# Mutating a minibinder against a bacterial response regulator

The target is a two-component system response regulator from the Bacteroidota/Chlorobiota group.

Target sequence: MKKKILVIDDELSIRMLLENFLSKSYEVLTRNDGMEGIRFLEEGNMPDLIVADIQMPNMDGYDFIKNIRASGFFRDIPLVMLSGIESSQEKVKCLKLGANDYMVKPFNPEELAIRIELLLARK

Starting binder, 67 residues: MSEERERRRERFKQRLVRAVKAYRAGDKAAFAELMNEEVYAELRELYADDGDPGVVLQELLAEVAKQ

Co-folded model of the target and the binder:
């Protein structure tokens, strides 16, 4: 069975790119804002990894990280955050809150796929 | 030459426009067909000198999605 990746990003181009690029190896599920992503999880759906935009409408990406890490059900799901702004302070904040990785847009999708593979291979 | 390459790039962009329309319509089969491996091969050829092909595709998709 293919592992499931939840992609949360309000940019259509990012959702298209990742759904197309990652679907060879993964089952890709997309949502266009953080509240929809949380609703998906609360409905009992368990992705193996989440890729989420920091700058999401309706939900602060940092609050998204906090919500996932505070949950007894979802706390261990690997999180990769995407940002449109290159900022060491943003990166450090995401990692301290519990994100597993952080990438700046535009990003190399091949690099993202490798990072996803490595995170999913952890035991 | 650059003239033929520019025509091929324009046709490639129009294919991306169709892929965006299919995706918005929820037509997963059409989206997958329009964005198959031949597209990635052509992207790498047409834009080899424009940087990382994945980054280029990301930028092109962002451009056509705004239309």
């Amino acid at each position: 069975m293919k592992k499931k990746i939840l992609v949360i990003d309000d940019e259509l181009s990012i959702r298209m790119l990742l759904e197309n690029f990652l679907s060879k190896s993964y089952e890709v599920l997309t949502r266009n804002d953080g509240m929809e992503g949380i609703r998906f999880l609360e409905e009992g759906n368990m992705p193996d990894l989440i890729v989420a935009d920091i700058q999401m409408p309706n939900m602060d990406g940092y609050d998204f990280i906090k919500n996932i890490r505070a949950s007894g059900f979802f706390r261990d799901i690997p999180l990769v955050m995407l940002s449109g702004i290159e900022s060491s302070q943003e990166k450090v904040k995401c990692l301290k809150l519990g994100a597993n990785d952080y990438m700046v847009k535009p990003f190399n999708p091949e690099e993202l796929a490798i990072r996803i593979e490595l995170l999913l291979a952890r035991k | 030459m650059s003239e033929e390459r520019e025509r091929r790039r324009e046709r490639f962009k129009q294919r991306l426009v169709r892929a965006v329309k299919a995706y918005r319509a929820g037509d997963k089969a059409a989206f997958a067909e329009l964005m198959n491996e031949e597209v990635y091969a052509e992207l790498r050829e047409l834009y080899a000198d424009d940087g990382d092909p994945g980054v280029v595709l990301q930028e092109l998709l962002a451009e056509v999605a705004k239309q």

All structures and binding outcomes here are computed predictions, with no experiments behind them.

## Round 1: Arg24→Ile + Glu37→Gln

In the starting binder, our first working design, Arg24 rests against target Leu12, and Glu37 forms a salt bridge with target Lys24. With both mutations in place, predicted binding falls. Ile24 still meets Leu12, while Gln37 finds no lasting partner. Either change could be responsible, and neither is kept.

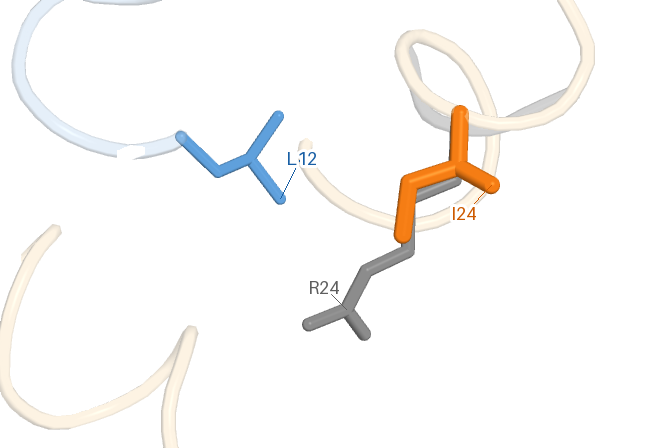
Arg24→Ile beside target Leu12, with the old side chain in gray, the new one in orange and the target in blue. Each close-up shows one of several predicted models, with close polar atoms joined by dashes; the text follows the consensus of the predictions, so the two can differ.

## Round 2: Lys28→Gln + Gln58→His + Leu61→Asn

Binder Lys28 grazes target Glu19. On helix 4, Gln58 lies against target Ile14, Leu17, Pro106 and Phe107, hydrogen bonding to the Phe107 backbone, while Leu61 covers target Ser13 and Leu17. This variant is predicted to bind much less strongly. It has no reliable modelled pose, so its contacts are unknown, but a polar asparagine plausibly suits Leu17 poorly. The set is dropped.

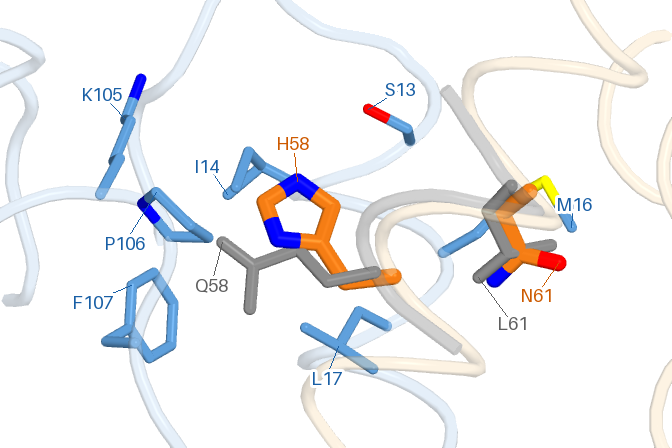
Gln58→His + Leu61→Asn near target Ser13, Ile14, Leu17, Pro106 and Phe107.

## Round 3: Val20→Ala + Gly54→Leu

Binder Val20 touches target Met16, and Gly54, on helix 4, just brushes target Phe107 and Pro109. The pair is predicted to favor binding. Ala20 retains Met16, Leu54 reaches target Phe21, Pro109 and Glu110, and binder Ala65 now meets target Leu12. Leucine may cover nonpolar surface that glycine left bare, though this round cannot divide the credit. Both mutations enter the working design.

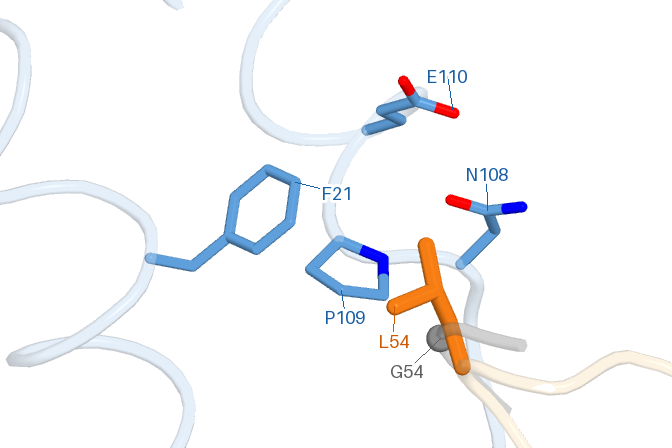
Gly54→Leu among target Phe21, Asn108, Pro109 and Glu110.

## Round 4: Arg24→Ala + Glu37→Tyr + Tyr40→Ala

Binder Arg24 and Glu37 contact target Leu12 and Lys24, respectively. Tyr40, on helix 3, hydrogen bonds to target Asn20 and leans on Phe21. With these mutations, predicted binding falls sharply. None of the replacements holds a steady contact, and a new hydrogen bond from binder Tyr23 to target Thr30 apparently cannot compensate. The working design stands.

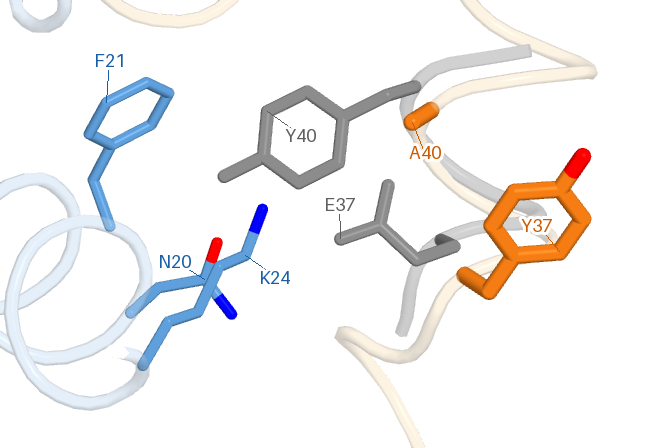
Tyr40→Ala + Glu37→Tyr opposite target Asn20, Phe21 and Lys24.

## Round 5: Arg24→Asn

This time Arg24, the helix 1 residue against target Leu12, changes alone. The variant is expected to bind less strongly. Asn24 still touches Leu12, so the contacts offer no clear explanation. Arginine's long, flexible chain may fit better, or support the helix better, and it stays.

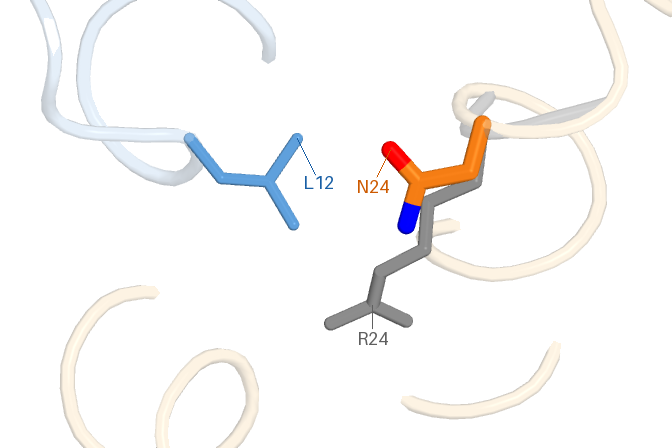
Arg24→Asn next to target Leu12.

## Round 6: Leu54→Ala

Binder Leu54 spans target Phe21, Pro109 and Glu110. Trimming it to alanine disfavors binding in the prediction. Ala54 touches target Asn108 and Pro109 but no longer reaches Phe21 or Glu110. This suggests that leucine's nonpolar reach is useful in its own right, and Leu54 remains.

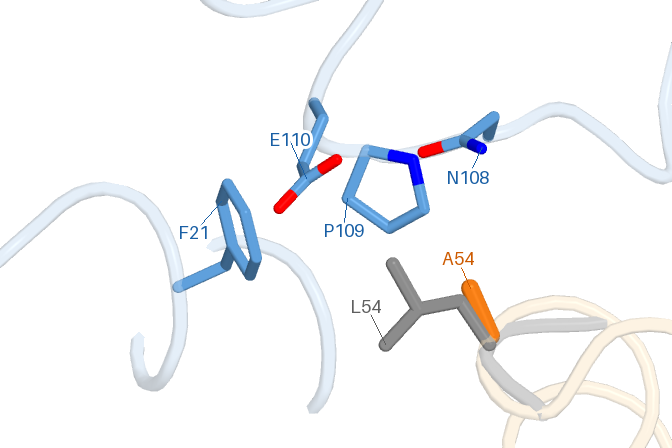
Leu54→Ala facing target Phe21, Asn108, Pro109 and Glu110.

## Round 7: Ala20→Tyr + Leu57→Lys

Binder Ala20 sits against target Met16, and Leu57 against target Leu17. With both replaced, predicted binding drops steeply. The model cannot place this binder with any certainty. Tyrosine may crowd Met16, or lysine may bury a charge against Leu17, and both are discarded.

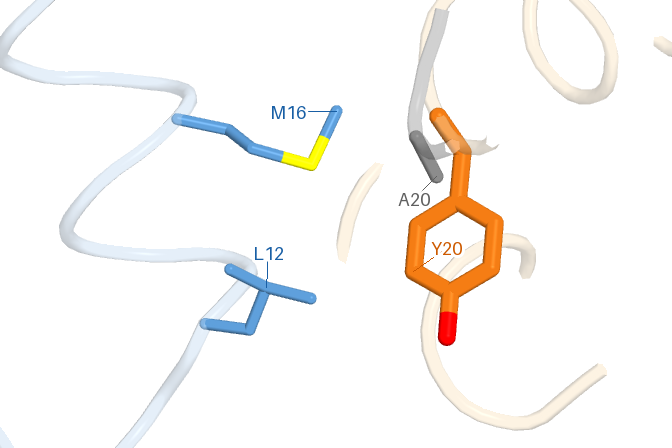
Ala20→Tyr near target Leu12 and Met16.

## Round 8: Ala65→Val

Ala65, near the end of helix 4, touches target Leu12. The valine variant is predicted to bind more strongly. Val65 contacts both Leu12 and Ser13 on the target, although binder Leu54 slips away from target Glu110. The extra methyl groups likely fill space along the target's helix, and Val65 joins the working design.

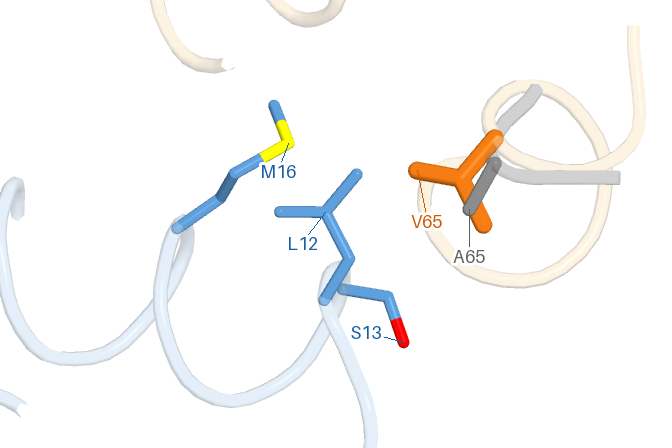
Ala65→Val beside target Leu12, Ser13 and Met16.

## Round 9: Tyr40→Phe

Binder Tyr40 offers its ring to target Phe21 and its hydroxyl to target Asn20. Removing the hydroxyl is predicted to disfavor binding. Phe40 keeps the Phe21 contact, and binder Leu54 regains target Glu110, but the hydrogen bond to Asn20 is gone. That bond is the likeliest cause, and tyrosine stays.

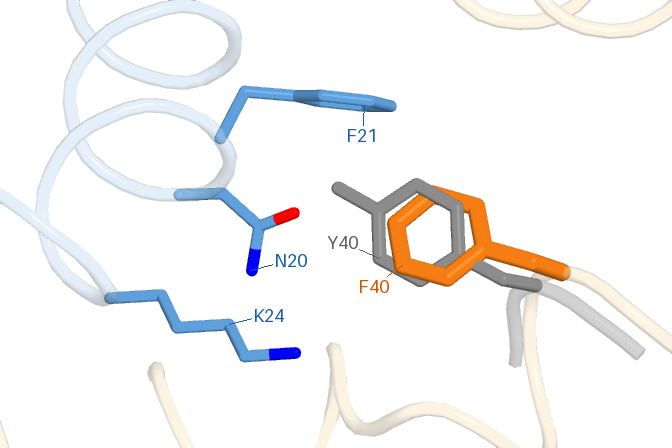
Tyr40→Phe with target Asn20, Phe21 and Lys24.

## Round 10: Glu3→Ala + Arg5→Lys + Glu59→Leu

Binder Glu3 and Arg5, early in helix 1, make no stable contact with the target, while Glu59 on helix 4 skims target Pro106. With all three changed, predicted binding rises. Ala3 and Lys5 remain off the interface, and Leu59 settles against Pro106. A nonpolar partner for the proline ring is a plausible reason, though the other mutations may contribute indirectly. All three carry forward.

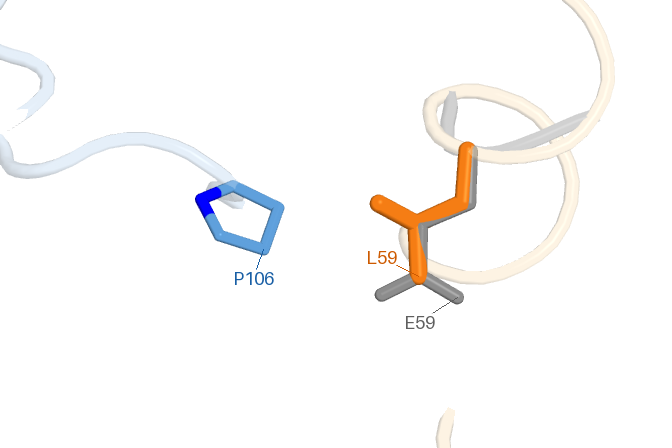
Glu59→Leu next to target Pro106.

## Round 11: Glu37→Gly

Glu37, on helix 3, pairs its charge with target Lys24. The glycine variant is expected to bind about as strongly. Gly37 makes no lasting contact, so the salt bridge seems dispensable, as solvent-exposed ones often are. This also points toward Arg24→Ile as the problem in round 1. With nothing gained, Glu37 stays.

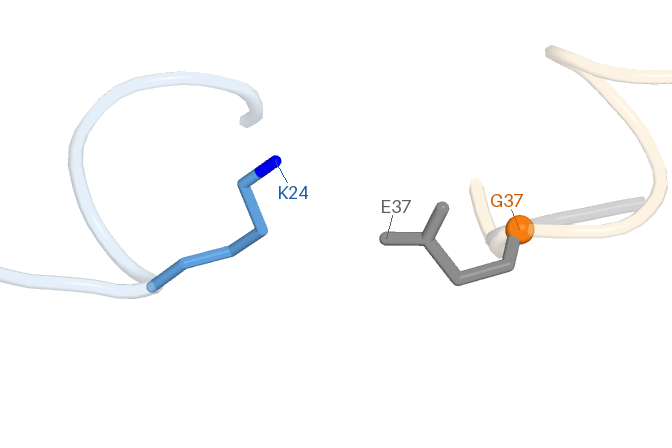
Glu37→Gly opposite target Lys24.

## Round 12: Ala20→Val + Leu54→Tyr + Gln58→Met

Binder Ala20 meets target Met16, Leu54 now lies on target Phe21, Asn108 and Pro109, and Gln58 bonds to the target's Phe107 backbone. The combination strongly disfavors binding in the prediction. Val20 keeps Met16, Tyr54 adds target Glu110, and Met58 preserves glutamine's packing without its hydrogen bond.

Elsewhere, binder Met35, Tyr40 and Val55 lose their packing against target Asn20, Phe21 and Asn108, respectively. The larger ring at 54 may displace its neighbors, but no single mutation can be blamed. None is kept.

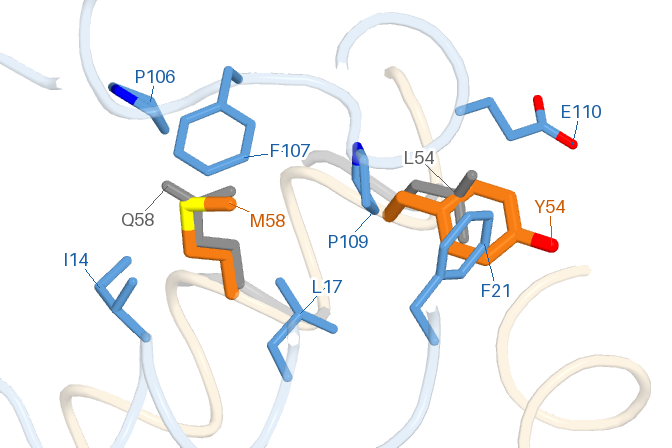
Gln58→Met + Leu54→Tyr among target Ile14, Leu17, Phe21, Pro106, Phe107, Pro109 and Glu110.

## Round 13: Phe31→Leu + Glu37→Met + Val65→Ile

Phe31, on binder helix 2, covers target Met16 and Asn20. Glu37 pairs with target Lys24, and Val65 touches target Leu12 and Ser13. With these mutations, predicted binding falls a long way. Leu31 loses Asn20, Met37 only grazes Lys24, and Ile65 keeps valine's partners.

Packing shifts elsewhere too: binder Ala20 leaves target Met16, Tyr40 leaves target Phe21, and Leu61 trades target Ser13 for Met16. Losing the ring at 31 or adding bulk at 65 could reseat the binder. The working design is unchanged.

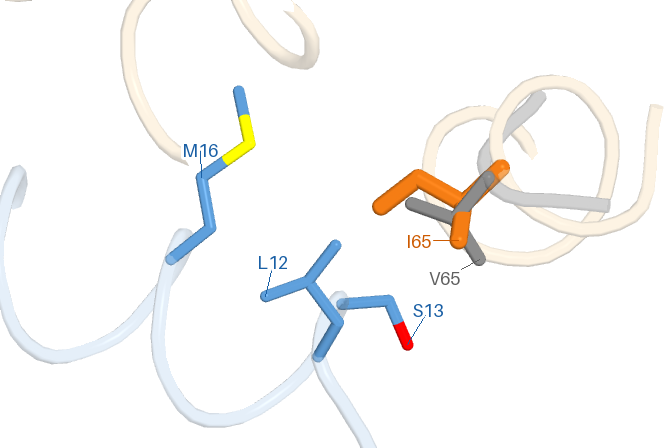
Val65→Ile beside target Leu12, Ser13 and Met16.

## Round 14: Lys28→Arg + Gln58→Tyr

Binder Lys28 by now forms a salt bridge with target Glu19, and Gln58 nestles between the target's helix and its Pro106–Phe107 loop. The variant is predicted to bind about as strongly. Arg28 keeps the bridge and adds packing against Glu19. Tyr58 loses the backbone hydrogen bond but extends to target Lys105, while binder Leu54 and Val55 give up target Asn108 and Pro106, respectively. Gains and losses may cancel, and the pair is not adopted.

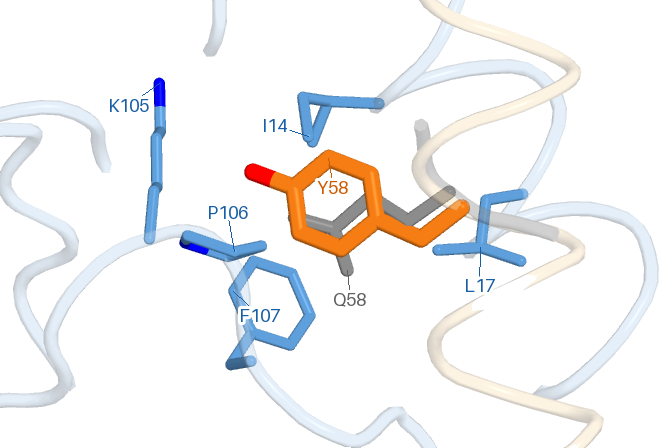
Gln58→Tyr among target Ile14, Leu17, Lys105, Pro106 and Phe107.

## Round 15: Tyr23→Glu + Glu37→Lys + Ala62→Ile

Tyr23, on binder helix 1, lies across target Leu12, Arg15, Met16 and Glu19, hydrogen bonding to Glu19. Glu37 pairs with target Lys24, and Ala62 brushes target Ser13. These mutations are predicted to disfavor binding heavily. Glu23 keeps only Leu12 and Met16 and brings a negative charge close to Glu19. Lys37 has no steady partner, and Ile62 still hardly reaches Ser13. Repulsion and lost ring packing at 23 are the leading suspects, though untested alone. All three are dropped.

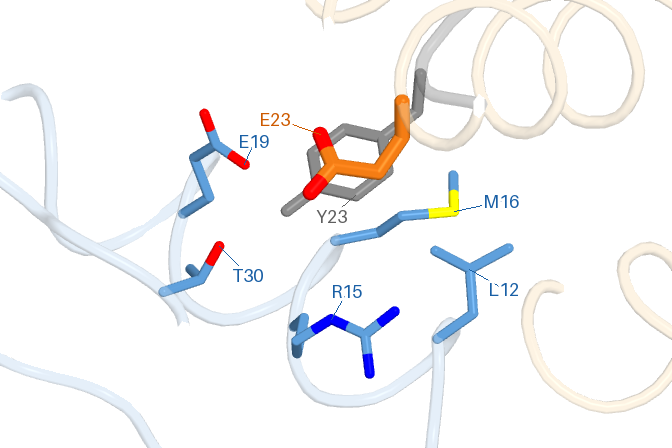
Tyr23→Glu near target Leu12, Arg15, Met16, Glu19 and Thr30.

## Round 16: Phe31→Val + Leu54→Phe + Ala62→Leu

Binder Phe31 covers target Met16 and Asn20, Leu54 rests on target Phe21, Asn108 and Pro109, and Ala62 skims target Ser13. With the three replaced, predicted binding falls sharply. Val31 loses Met16 and scarcely reaches Asn20, Phe54 adds target Glu110, and Leu62 only grazes target Glu11 and Ser13.

Binder Arg44 gains a salt bridge to target Glu110, but Met35, Tyr40 and Val55 lose the same packing as in round 12. That echo suggests a ring at 54 crowds the interface, though shrinking Phe31 may matter as much. The set is discarded.

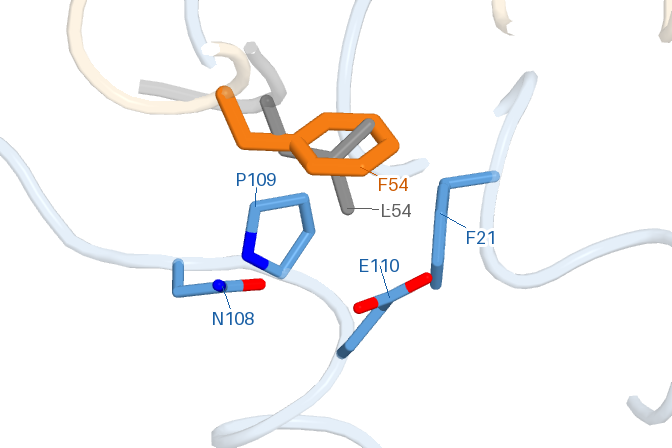
Leu54→Phe against target Phe21, Asn108, Pro109 and Glu110.

## Round 17: Glu37→Trp + Ala62→Val

Binder Glu37 pairs with target Lys24, and Ala62 sits at the fringe of target Ser13. This variant is expected to bind less strongly. Trp37 finds no steady contact, and Val62 stays marginal. Since glycine was tolerated at 37, the missing salt bridge is an unlikely explanation, and the contacts suggest no other. Neither mutation is kept.

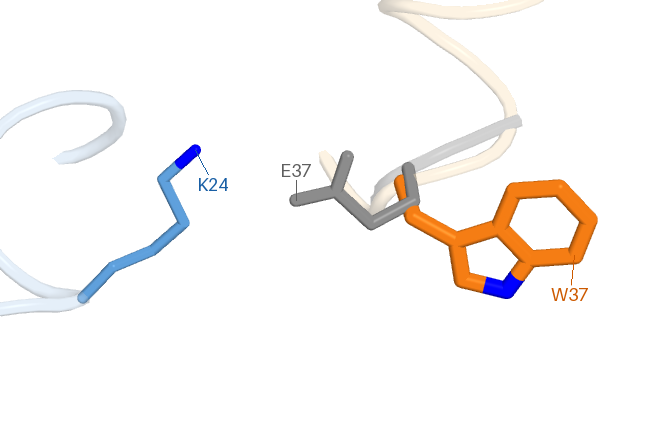
Glu37→Trp opposite target Lys24.

## The final design

The best design is the one from round 10, carrying Glu3→Ala + Arg5→Lys + Val20→Ala + Gly54→Leu + Glu59→Leu + Ala65→Val. Its interface is modelled with confidence, and it is predicted to bind far better than the starting binder.

Final sequence: MSAEKERRRERFKQRLVRAAKAYRAGDKAAFAELMNEEVYAELRELYADDGDPLVVLQLLLAEVVKQ

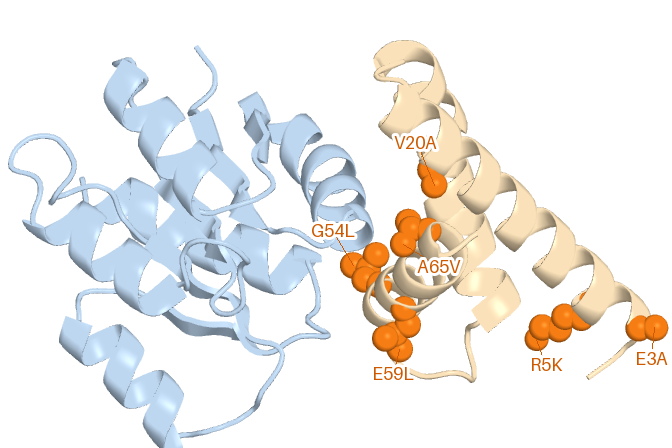
The final complex, with the target in pale blue, the binder in pale orange and the side chains that differ from the start as orange spheres.

## What this target wants

The predictions favor moderately sized nonpolar side chains along binder helix 4: Leu54 on target Phe21 and Pro109, Leu57 and Leu61 on target Leu17, Leu59 on target Pro106, and Val65 on target Leu12 and Ser13. Single mutations support positions 54 and 65, while the others rest on combined changes. Between them, Gln58 packs and hydrogen bonds, though tyrosine was tolerated there alongside Arg28.

Along the target's helix, the predictions favor binder Tyr40 with its hydroxyl on target Asn20, and Arg24 beside target Leu12. Less directly, they support a small residue at 20 and a ring at 31 against target Met16, with Tyr23 and a positive charge at 28 facing target Glu19. The salt bridge from Glu37 appears optional.

Avoid shrinking Leu54 or Tyr40. Combined mutations also warn against rings at 54, polar residues at 57 and 61, smaller side chains at 31, and a negative charge facing target Glu19. Extra bulk at 62 brings no firm contact and appears only in variants predicted to bind less well.